A binder at this site had to cover exposed leucine, isoleucine and valine side chains while accommodating the carboxylates and backbone groups among them, which are costly to bury without a partner. The surface belonged to a histidine kinase from Methanobacteriales, possibly a single domain of it, and the binder was a nanobody. All structures and outcomes here came from prediction, and none was measured.

Target sequence: MLVKEIMNKNIYSIDSSQTIHEALHEMYNHGVERLFIFDKKENPIGVISYKDILLLVGSDETMLDINIVKVSDIMTENVNTIDANDSIQDASNLMLRAEISGLLVTEHEKNVGVITKTDICRIVSISTIIPK

Starting nanobody: QVQLVESGGGLVQVGGSLRLSCVVSGSISNILYMGWYRQAPGKRREMVADILRGGFLNYAGSVKGRFTISRDNAKKTSYLQMNNVKPEDTGVYYCRLISDEPYWGQGTQVTVSS

Predicted starting complex, target first:
């Protein structure tokens, strides 16, 4: 089964100069756990997740102002990608090895979608395993 | 298995300087946050300075202009340069690190003497 057969074609993004408060709003409004950051040529330059923000502001002891801290201040600059024609096994192994929950999907050097651990779990949930 | 090891604490005269170091041991990557906190006897622990992986700096008002935080990502080390120290800077200084979860160091004592 290929990544392109199950991926989400919607790629949600944010500008690196926006605040992490705005990033949370985008994640909430779209129901996603991460946003990608692209340059003007649509190259992926970063990714930010709600877990990163939670780790920073979920404790009284880390009293950062989410209206001042920028996406560029915390985003992960090494964006992991997978090809749309790779197998879902390849995508699963990359997510496990890199300890991440979602991948940007590319095809012919274009950004074409997102695949997540939830997408993989959904496919597994409809699979039938018959022991013999 | 991940440990934060502080060093550089001790006695320092009023107006003097001291440099604290915090070295991360163990397997850890993608350090999101490094910070320094302090606690004086009978007071709550307070943030002194922190730095995000993108370089955003934050300082407590009481140390602005006197203390400088920096980080060396290659050595996985945080530094706190303490200049022009005052008696109110006395306390236990703790290193904090956040990656996939938060970590604390064991603390190092700084005592400012007149």

Residues are numbered sequentially along each chain, not by an antibody scheme. In the starting model, the binder's CDR2 lay against target Asp73 to Thr76, CDR1 covered target Leu56, and CDR3 and the framework met target Leu55 and Glu61. Each candidate was built from, and compared with, the best design up to that point, called the working design.

## Candidate 1: positions 50 and 56

Changing binder aspartate 50 to isoleucine and phenylalanine 56 to leucine left predicted stability essentially unchanged. Within CDR2, Ile50 packed against target Leu64, which the aspartate had only grazed. However, where Phe56 had covered target Ile68, Val69 and Asp73, the smaller leucine kept only Asp73. Gains and losses in packing may have cancelled, and the starting sequence remained the working design.

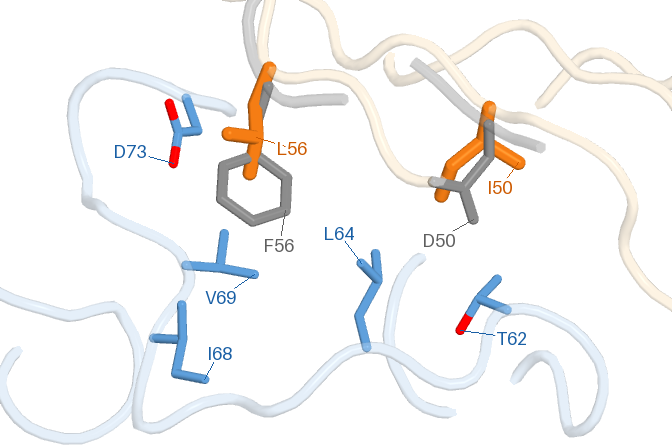
Phenylalanine 56 to leucine and aspartate 50 to isoleucine near target Leu64 and Asp73, with old side chains gray, new ones orange and target residues blue. Here and below, any dashes link polar atoms that lie close in one sampled model; the text goes by what most predictions agree on, which may be fewer bonds.

## Candidate 2: positions 53 and 96

Arginine 53 to methionine, with arginine 96 to glutamine, was predicted to destabilize the complex severely. In CDR2, Arg53 had formed a salt bridge with target Asp52 and hydrogen bonds to Thr76 and the Ile74 backbone. In CDR3, Arg96 had paired with target Glu61. The variant could not be placed reliably, so blaming the loss of these polar interactions was an inference.

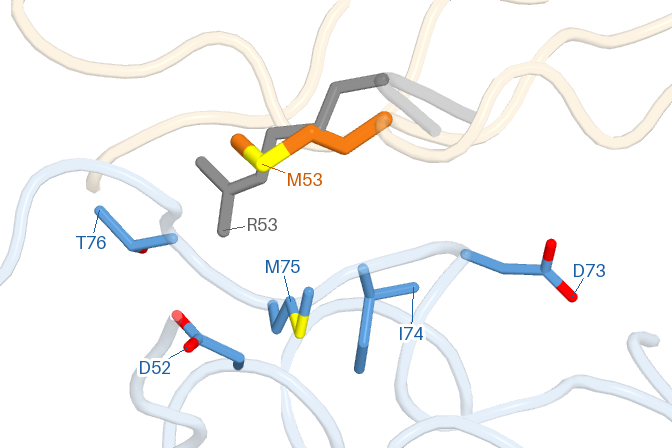
Arginine 53 to methionine, overlaid on the earlier pose beside target Asp52, Ile74 and Thr76.

## Candidate 3: positions 56, 98 and 99

Phenylalanine 56 to glutamate, isoleucine 98 to glutamate and serine 99 to histidine together brought a large predicted destabilization. Binder Phe56 had rested on target Ile68, Val69 and Asp73, while binder Ile98, and marginally Ser99, met target Leu55. No dependable binding mode emerged, but carboxylates would plausibly suit neither the hydrocarbon nor the aspartate.

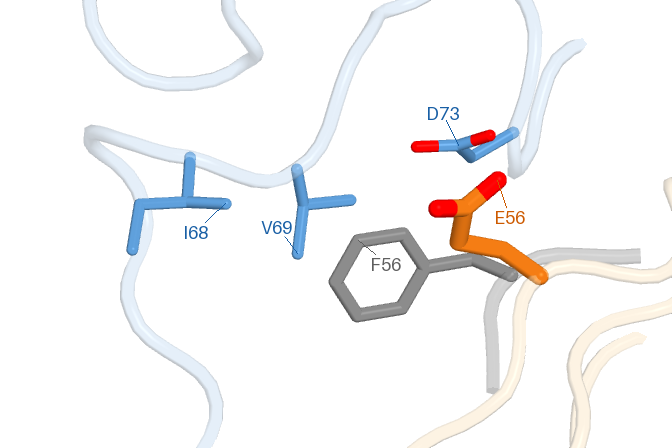
Phenylalanine 56 to glutamate, superimposed on the earlier pose near target Ile68, Val69 and Asp73.

## Candidate 4: positions 53, 54 and 56

Three CDR2 changes, arginine 53 to asparagine, glycine 54 to leucine and phenylalanine 56 to tyrosine, were predicted to destabilize the complex greatly. Gly54 had shared a main-chain hydrogen bond with target Asp73, between the polar contacts of Arg53 and the packing of Phe56. Leucine may have strained this stretch, though the model was too uncertain to show it.

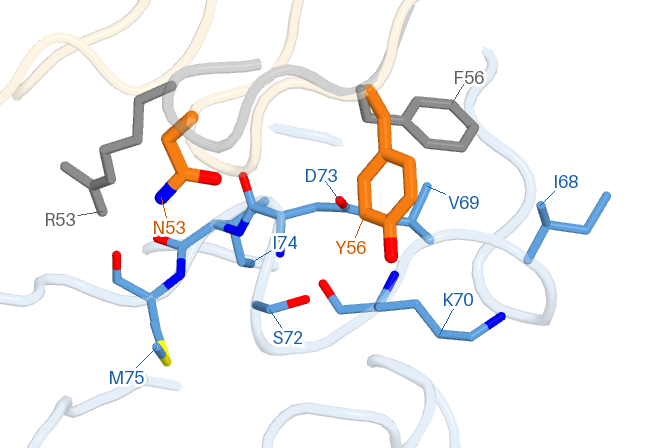
Arginine 53 to asparagine and phenylalanine 56 to tyrosine, laid over the earlier pose near target Val69, Asp73 and Ile74.

## Candidate 5: positions 53 and 102

With arginine 53 changed to phenylalanine and proline 102 to leucine, predicted stability fell steeply. Binder Pro102 had only skimmed target Leu55, whereas Arg53 had made hydrogen bonds that a phenyl ring cannot supply. That made position 53 the likelier cause, although there was no trustworthy pose to inspect.

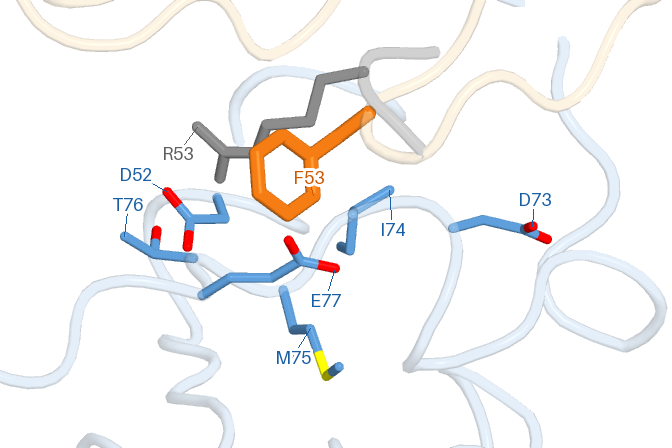
Arginine 53 to phenylalanine, placed on the earlier pose beside target Asp52, Ile74 and Thr76.

## Candidate 6: positions 56 and 96

Phenylalanine 56 to arginine, with arginine 96 to histidine, was predicted to stabilize the complex greatly. Binder Arg56 gave up the ring's packing on target Ile68 and Val69, but still lay against Asp73 and now formed a salt bridge with it. Binder His96 lost the bridge to target Glu61 and only brushed Thr62. Pairing Asp73 was an attractive explanation, although neither change was tested alone. Both entered the working design.

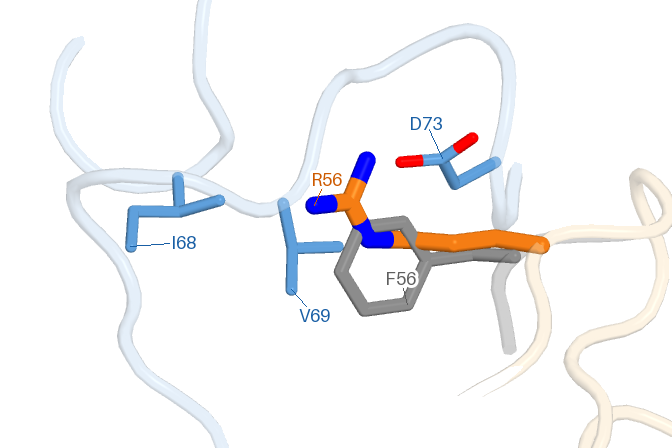
Phenylalanine 56 to arginine beside target Ile68, Val69 and Asp73.

## Candidate 7: positions 30, 52 and 101

Changing asparagine 30 to isoleucine, leucine 52 to isoleucine and glutamate 101 to aspartate strongly destabilized the modelled complex. Binder Asn30 and Glu101 had been peripheral, but binder Leu52 had sat against target Asp73 and Ile74. Branching closer to the backbone may have spoiled that fit, though the variant found no convincing orientation.

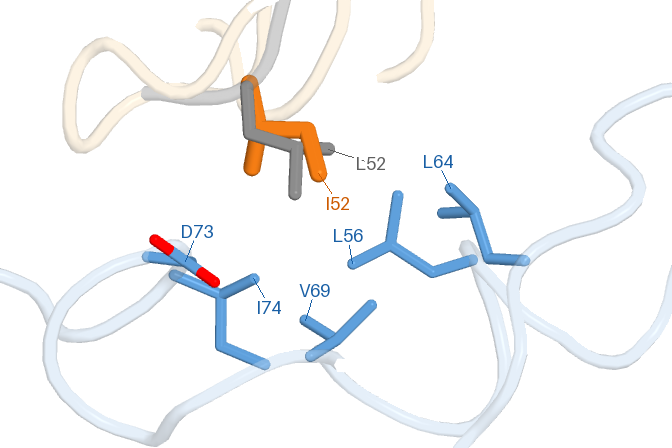
Leucine 52 to isoleucine among target Leu56, Leu64, Asp73 and Ile74.

## Candidate 8: positions 33 and 100

Tyrosine 33 to leucine, with aspartate 100 to serine, was predicted to destabilize the complex. In CDR1, Leu33 kept the tyrosine's contact with target Leu56 but no longer reached Thr62. Binder residue 100 stayed at the fringe of target Lys51 and Leu55. The loss of packing, with nothing gained in return, may have been responsible.

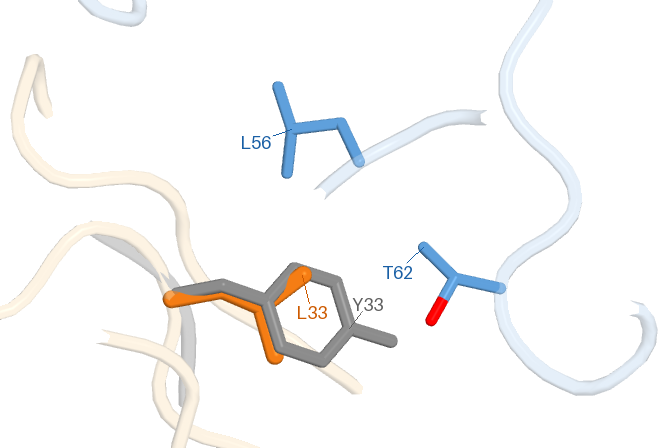
Tyrosine 33 to leucine beside target Leu56 and Thr62.

## Candidate 9: positions 33, 53 and 98

Tyrosine 33 to glutamate, arginine 53 to proline and isoleucine 98 to valine made the predicted complex far less stable. Its geometry was unresolved, but each change had a possible cost. Glutamate brought charge toward target Leu56, proline could not donate hydrogen bonds to target Ile74 or Thr76, and valine offered less surface to target Leu55.

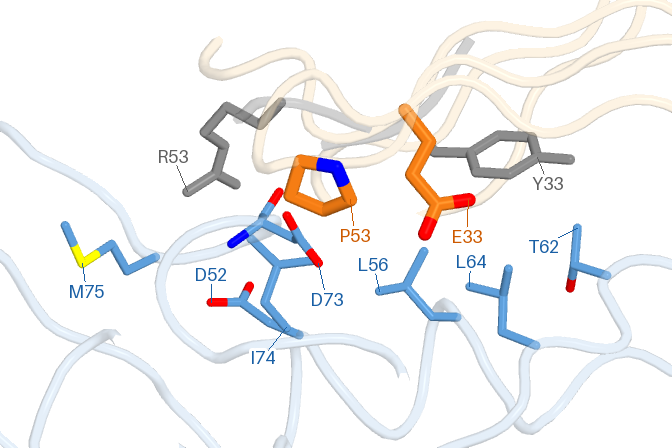
Arginine 53 to proline and tyrosine 33 to glutamate, overlaid on the earlier pose near target Leu56, Thr62 and Ile74.

## Candidate 10: positions 53 and 56

Arginine 53 to asparagine and arginine 56 to serine were together predicted to destabilize the complex sharply. Binder Asn53 bonded to the backbone of target Asp73 and Met75, replacing the bonds to Ile74 and Thr76, while Ser56 scarcely reached Asp73. The new hydrogen bonds apparently could not make up for the lost ones, the packing and the salt bridge.

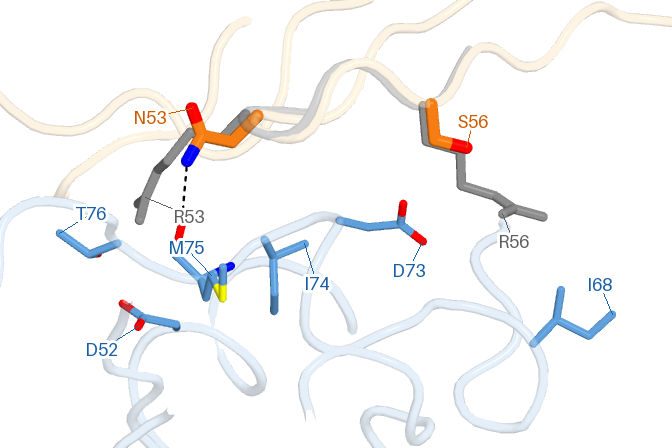
Arginine 53 to asparagine and arginine 56 to serine along target Asp73 to Thr76.

## Candidate 11: positions 30 and 99

Asparagine 30 to glycine, with serine 99 to alanine, made no appreciable difference to predicted stability. Binder residue 30 lost a glancing contact with target Thr76, and residue 99 remained at the edge of target Leu55. Neither side chain seemed to contribute much, and the changes were not kept.

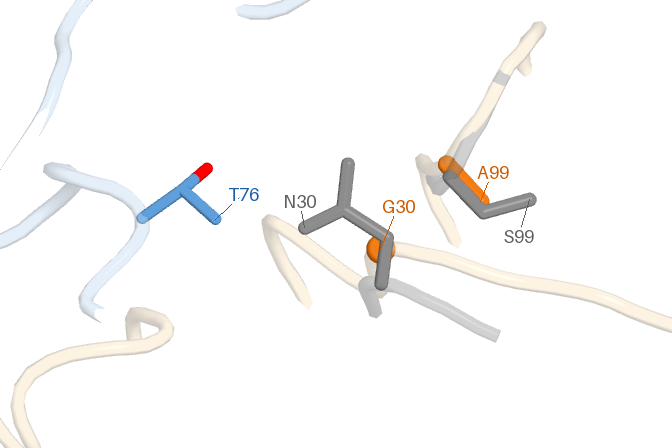
Serine 99 to alanine and asparagine 30 to glycine, shown with target Thr76.

## Candidate 12: positions 33, 58 and 99

Tyrosine 33 to leucine, asparagine 58 to phenylalanine and serine 99 to alanine produced a large predicted stabilization. In CDR2, Asn58 had hardly met target Leu64, whereas Phe58 packed against target Val69. Leu33 made lighter contact than the tyrosine, binder Tyr37 shifted from target Glu61 to Thr62, and binder Arg45 and Leu52 gained packing on target Glu61 and Leu64, respectively.

Leu33 and Ala99 had appeared earlier in candidates that brought no gain, which pointed to Phe58 covering hydrophobic surface, although the changes may have cooperated. All three joined the working design.

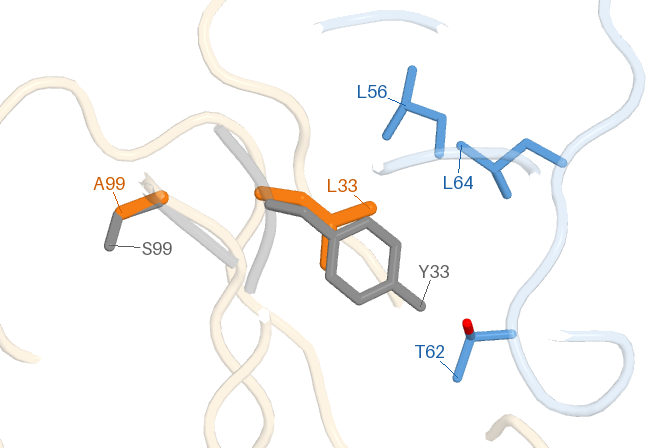
Tyrosine 33 to leucine and serine 99 to alanine, with target Leu56, Thr62 and Leu64.

## Candidate 13: positions 53, 54 and 102

Arginine 53 to asparagine, glycine 54 to lysine and proline 102 to alanine were predicted to destabilize the complex heavily. Binder Lys54 kept the main-chain bond to target Asp73 and added a salt bridge to Glu77, while Ala102 stayed peripheral. Asn53, however, traded bonds to target Ile74 and Thr76 for the Met75 backbone, and binder Leu52 left Ile74. Those losses probably outweighed the new charge pair.

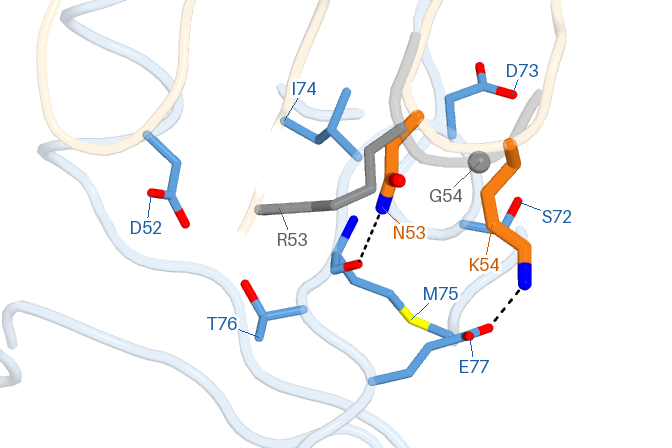
Arginine 53 to asparagine and glycine 54 to lysine along target Asp73 to Glu77.

## Candidate 14: positions 32 and 96

When leucine 32 was changed to tyrosine and histidine 96 to arginine, the modelled complex became much less stable. In CDR1, Tyr32 gained a hydrogen bond to target Asp52 but lost the leucine's packing on target Leu56 and Ile74, and binder Leu52 also came off Ile74. Arg96 bonded to target Ser59 and Thr62. Polar contacts seemed a poor exchange for this hydrophobic cluster.

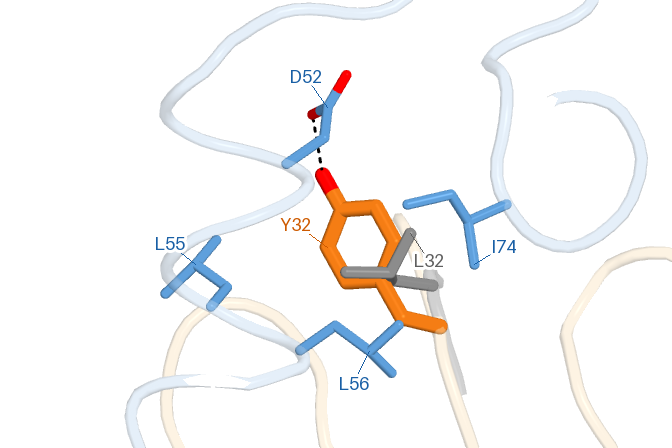
Leucine 32 to tyrosine among target Asp52, Leu55, Leu56 and Ile74.

## Candidate 15: positions 96 and 100

Histidine 96 to arginine, with aspartate 100 to arginine, was predicted to destabilize the complex. Binder residue 100, previously marginal, now formed a salt bridge with target Glu99 and bonded to the backbone of target Ala98. Arg96 replaced packing on target Thr62 with a hydrogen bond, and binder Tyr37 and Trp104 lost their packing there. Uncovering Thr62 may have mattered, but the contacts did not clearly explain the result.

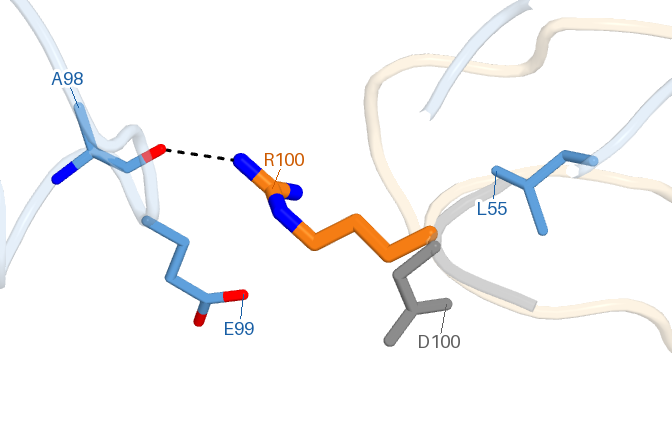
Aspartate 100 to arginine near target Leu55, Ala98 and Glu99.

## Candidate 16: positions 53, 100 and 101

Arginine 53 to proline, aspartate 100 to serine and glutamate 101 to leucine led to a major predicted destabilization. Binder Pro53 rested on target Ile74 but lacked the arginine's hydrogen bonds to that residue and Thr76. The two CDR3 positions had little contact before or after, so the missing bonds were the likelier cause.

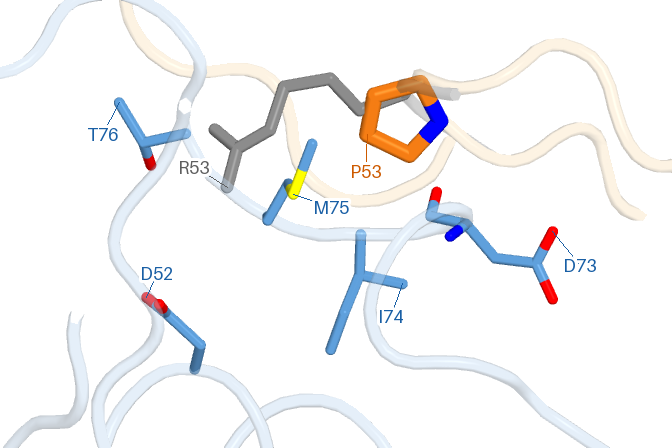
Arginine 53 to proline beside target Ile74 and Thr76.

## Candidate 17: positions 32, 99 and 101

Leucine 32 to phenylalanine, alanine 99 to tyrosine and glutamate 101 to methionine were predicted to destabilize the complex greatly. Binder Phe32 kept the leucine's partners, and the new CDR3 side chains engaged little. Binder Arg53 gained a salt bridge to target Asp52 but lost packing on Thr76, while binder Leu52 lost target Ile74. The larger ring may have displaced CDR2.

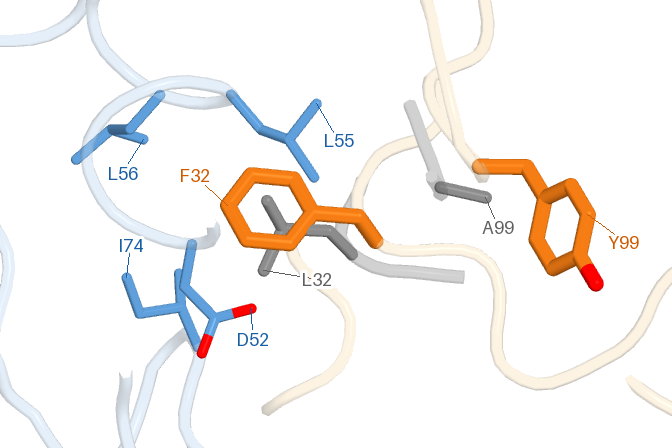
Leucine 32 to phenylalanine and alanine 99 to tyrosine, with target Asp52, Leu55, Leu56 and Ile74.

## Candidate 18: positions 53 and 102

Changing arginine 53 to tyrosine and proline 102 to isoleucine severely destabilized the predicted complex. Binder Tyr53 lost the arginine's hydrogen bonds and only grazed target Asp73 and Met75, while Ile102 remained marginal. Binder Leu32 and Leu52 both lost target Ile74, suggesting that Arg53 had helped to seat its neighbors.

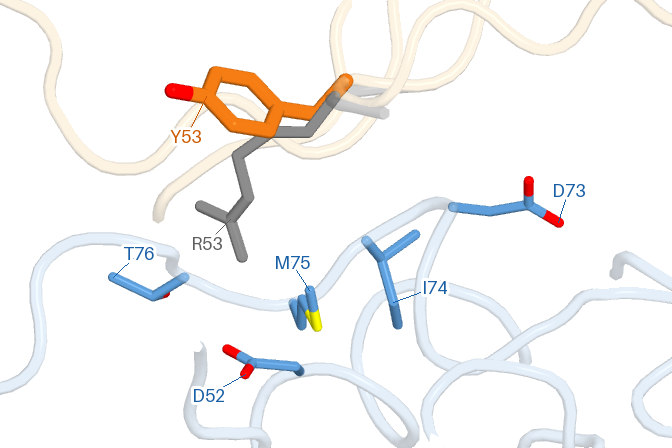
Arginine 53 to tyrosine near target Asp73, Ile74, Met75 and Thr76.

## What the target wanted

Candidate 12 was the best design overall, with a complex predicted to be far more stable than the starting one. It carried tyrosine 33 to leucine, phenylalanine 56 to arginine, asparagine 58 to phenylalanine, arginine 96 to histidine and serine 99 to alanine.

Final nanobody: QVQLVESGGGLVQVGGSLRLSCVVSGSISNILLMGWYRQAPGKRREMVADILRGGRLFYAGSVKGRFTISRDNAKKTSYLQMNNVKPEDTGVYYCHLIADEPYWGQGTQVTVSS

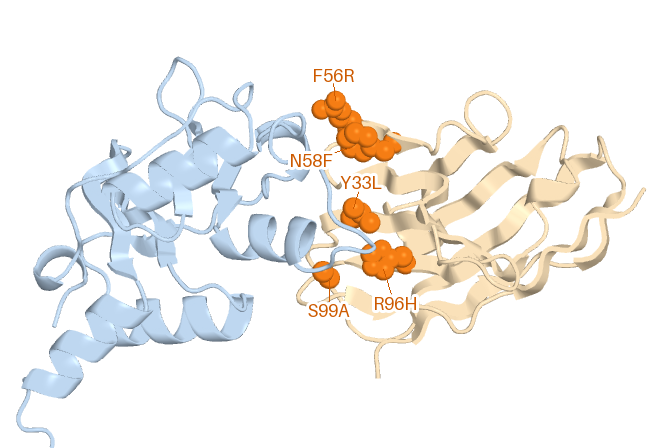
The final complex, with the target pale blue, the binder pale orange and side chains that differ from the start as orange spheres.

Because changes always came in groups, preferences at single positions remained inferences. The predictions favored an interface centered on the binder's CDR2. There, Arg53 hydrogen-bonded to target Ile74 and Thr76, Gly54 met the backbone of target Asp73, and Arg56 paired with that aspartate while bonding to the backbone of target Ile68.

Around this polar core, they favored leucines at binder positions 32 and 52 against target Ile74, an aromatic ring at 58 over target Val69, and isoleucine at 98 on target Leu55. Binder Tyr37, His96 and Trp104 covered target Thr62, and framework Arg45 paired with target Glu61.

The predictions argued against replacing binder Arg53, putting an aromatic ring at position 32, or directing carboxylates at the hydrophobic patches. Extra salt bridges at the rim did not rescue candidates that lost packing around target Ile74 or Thr62.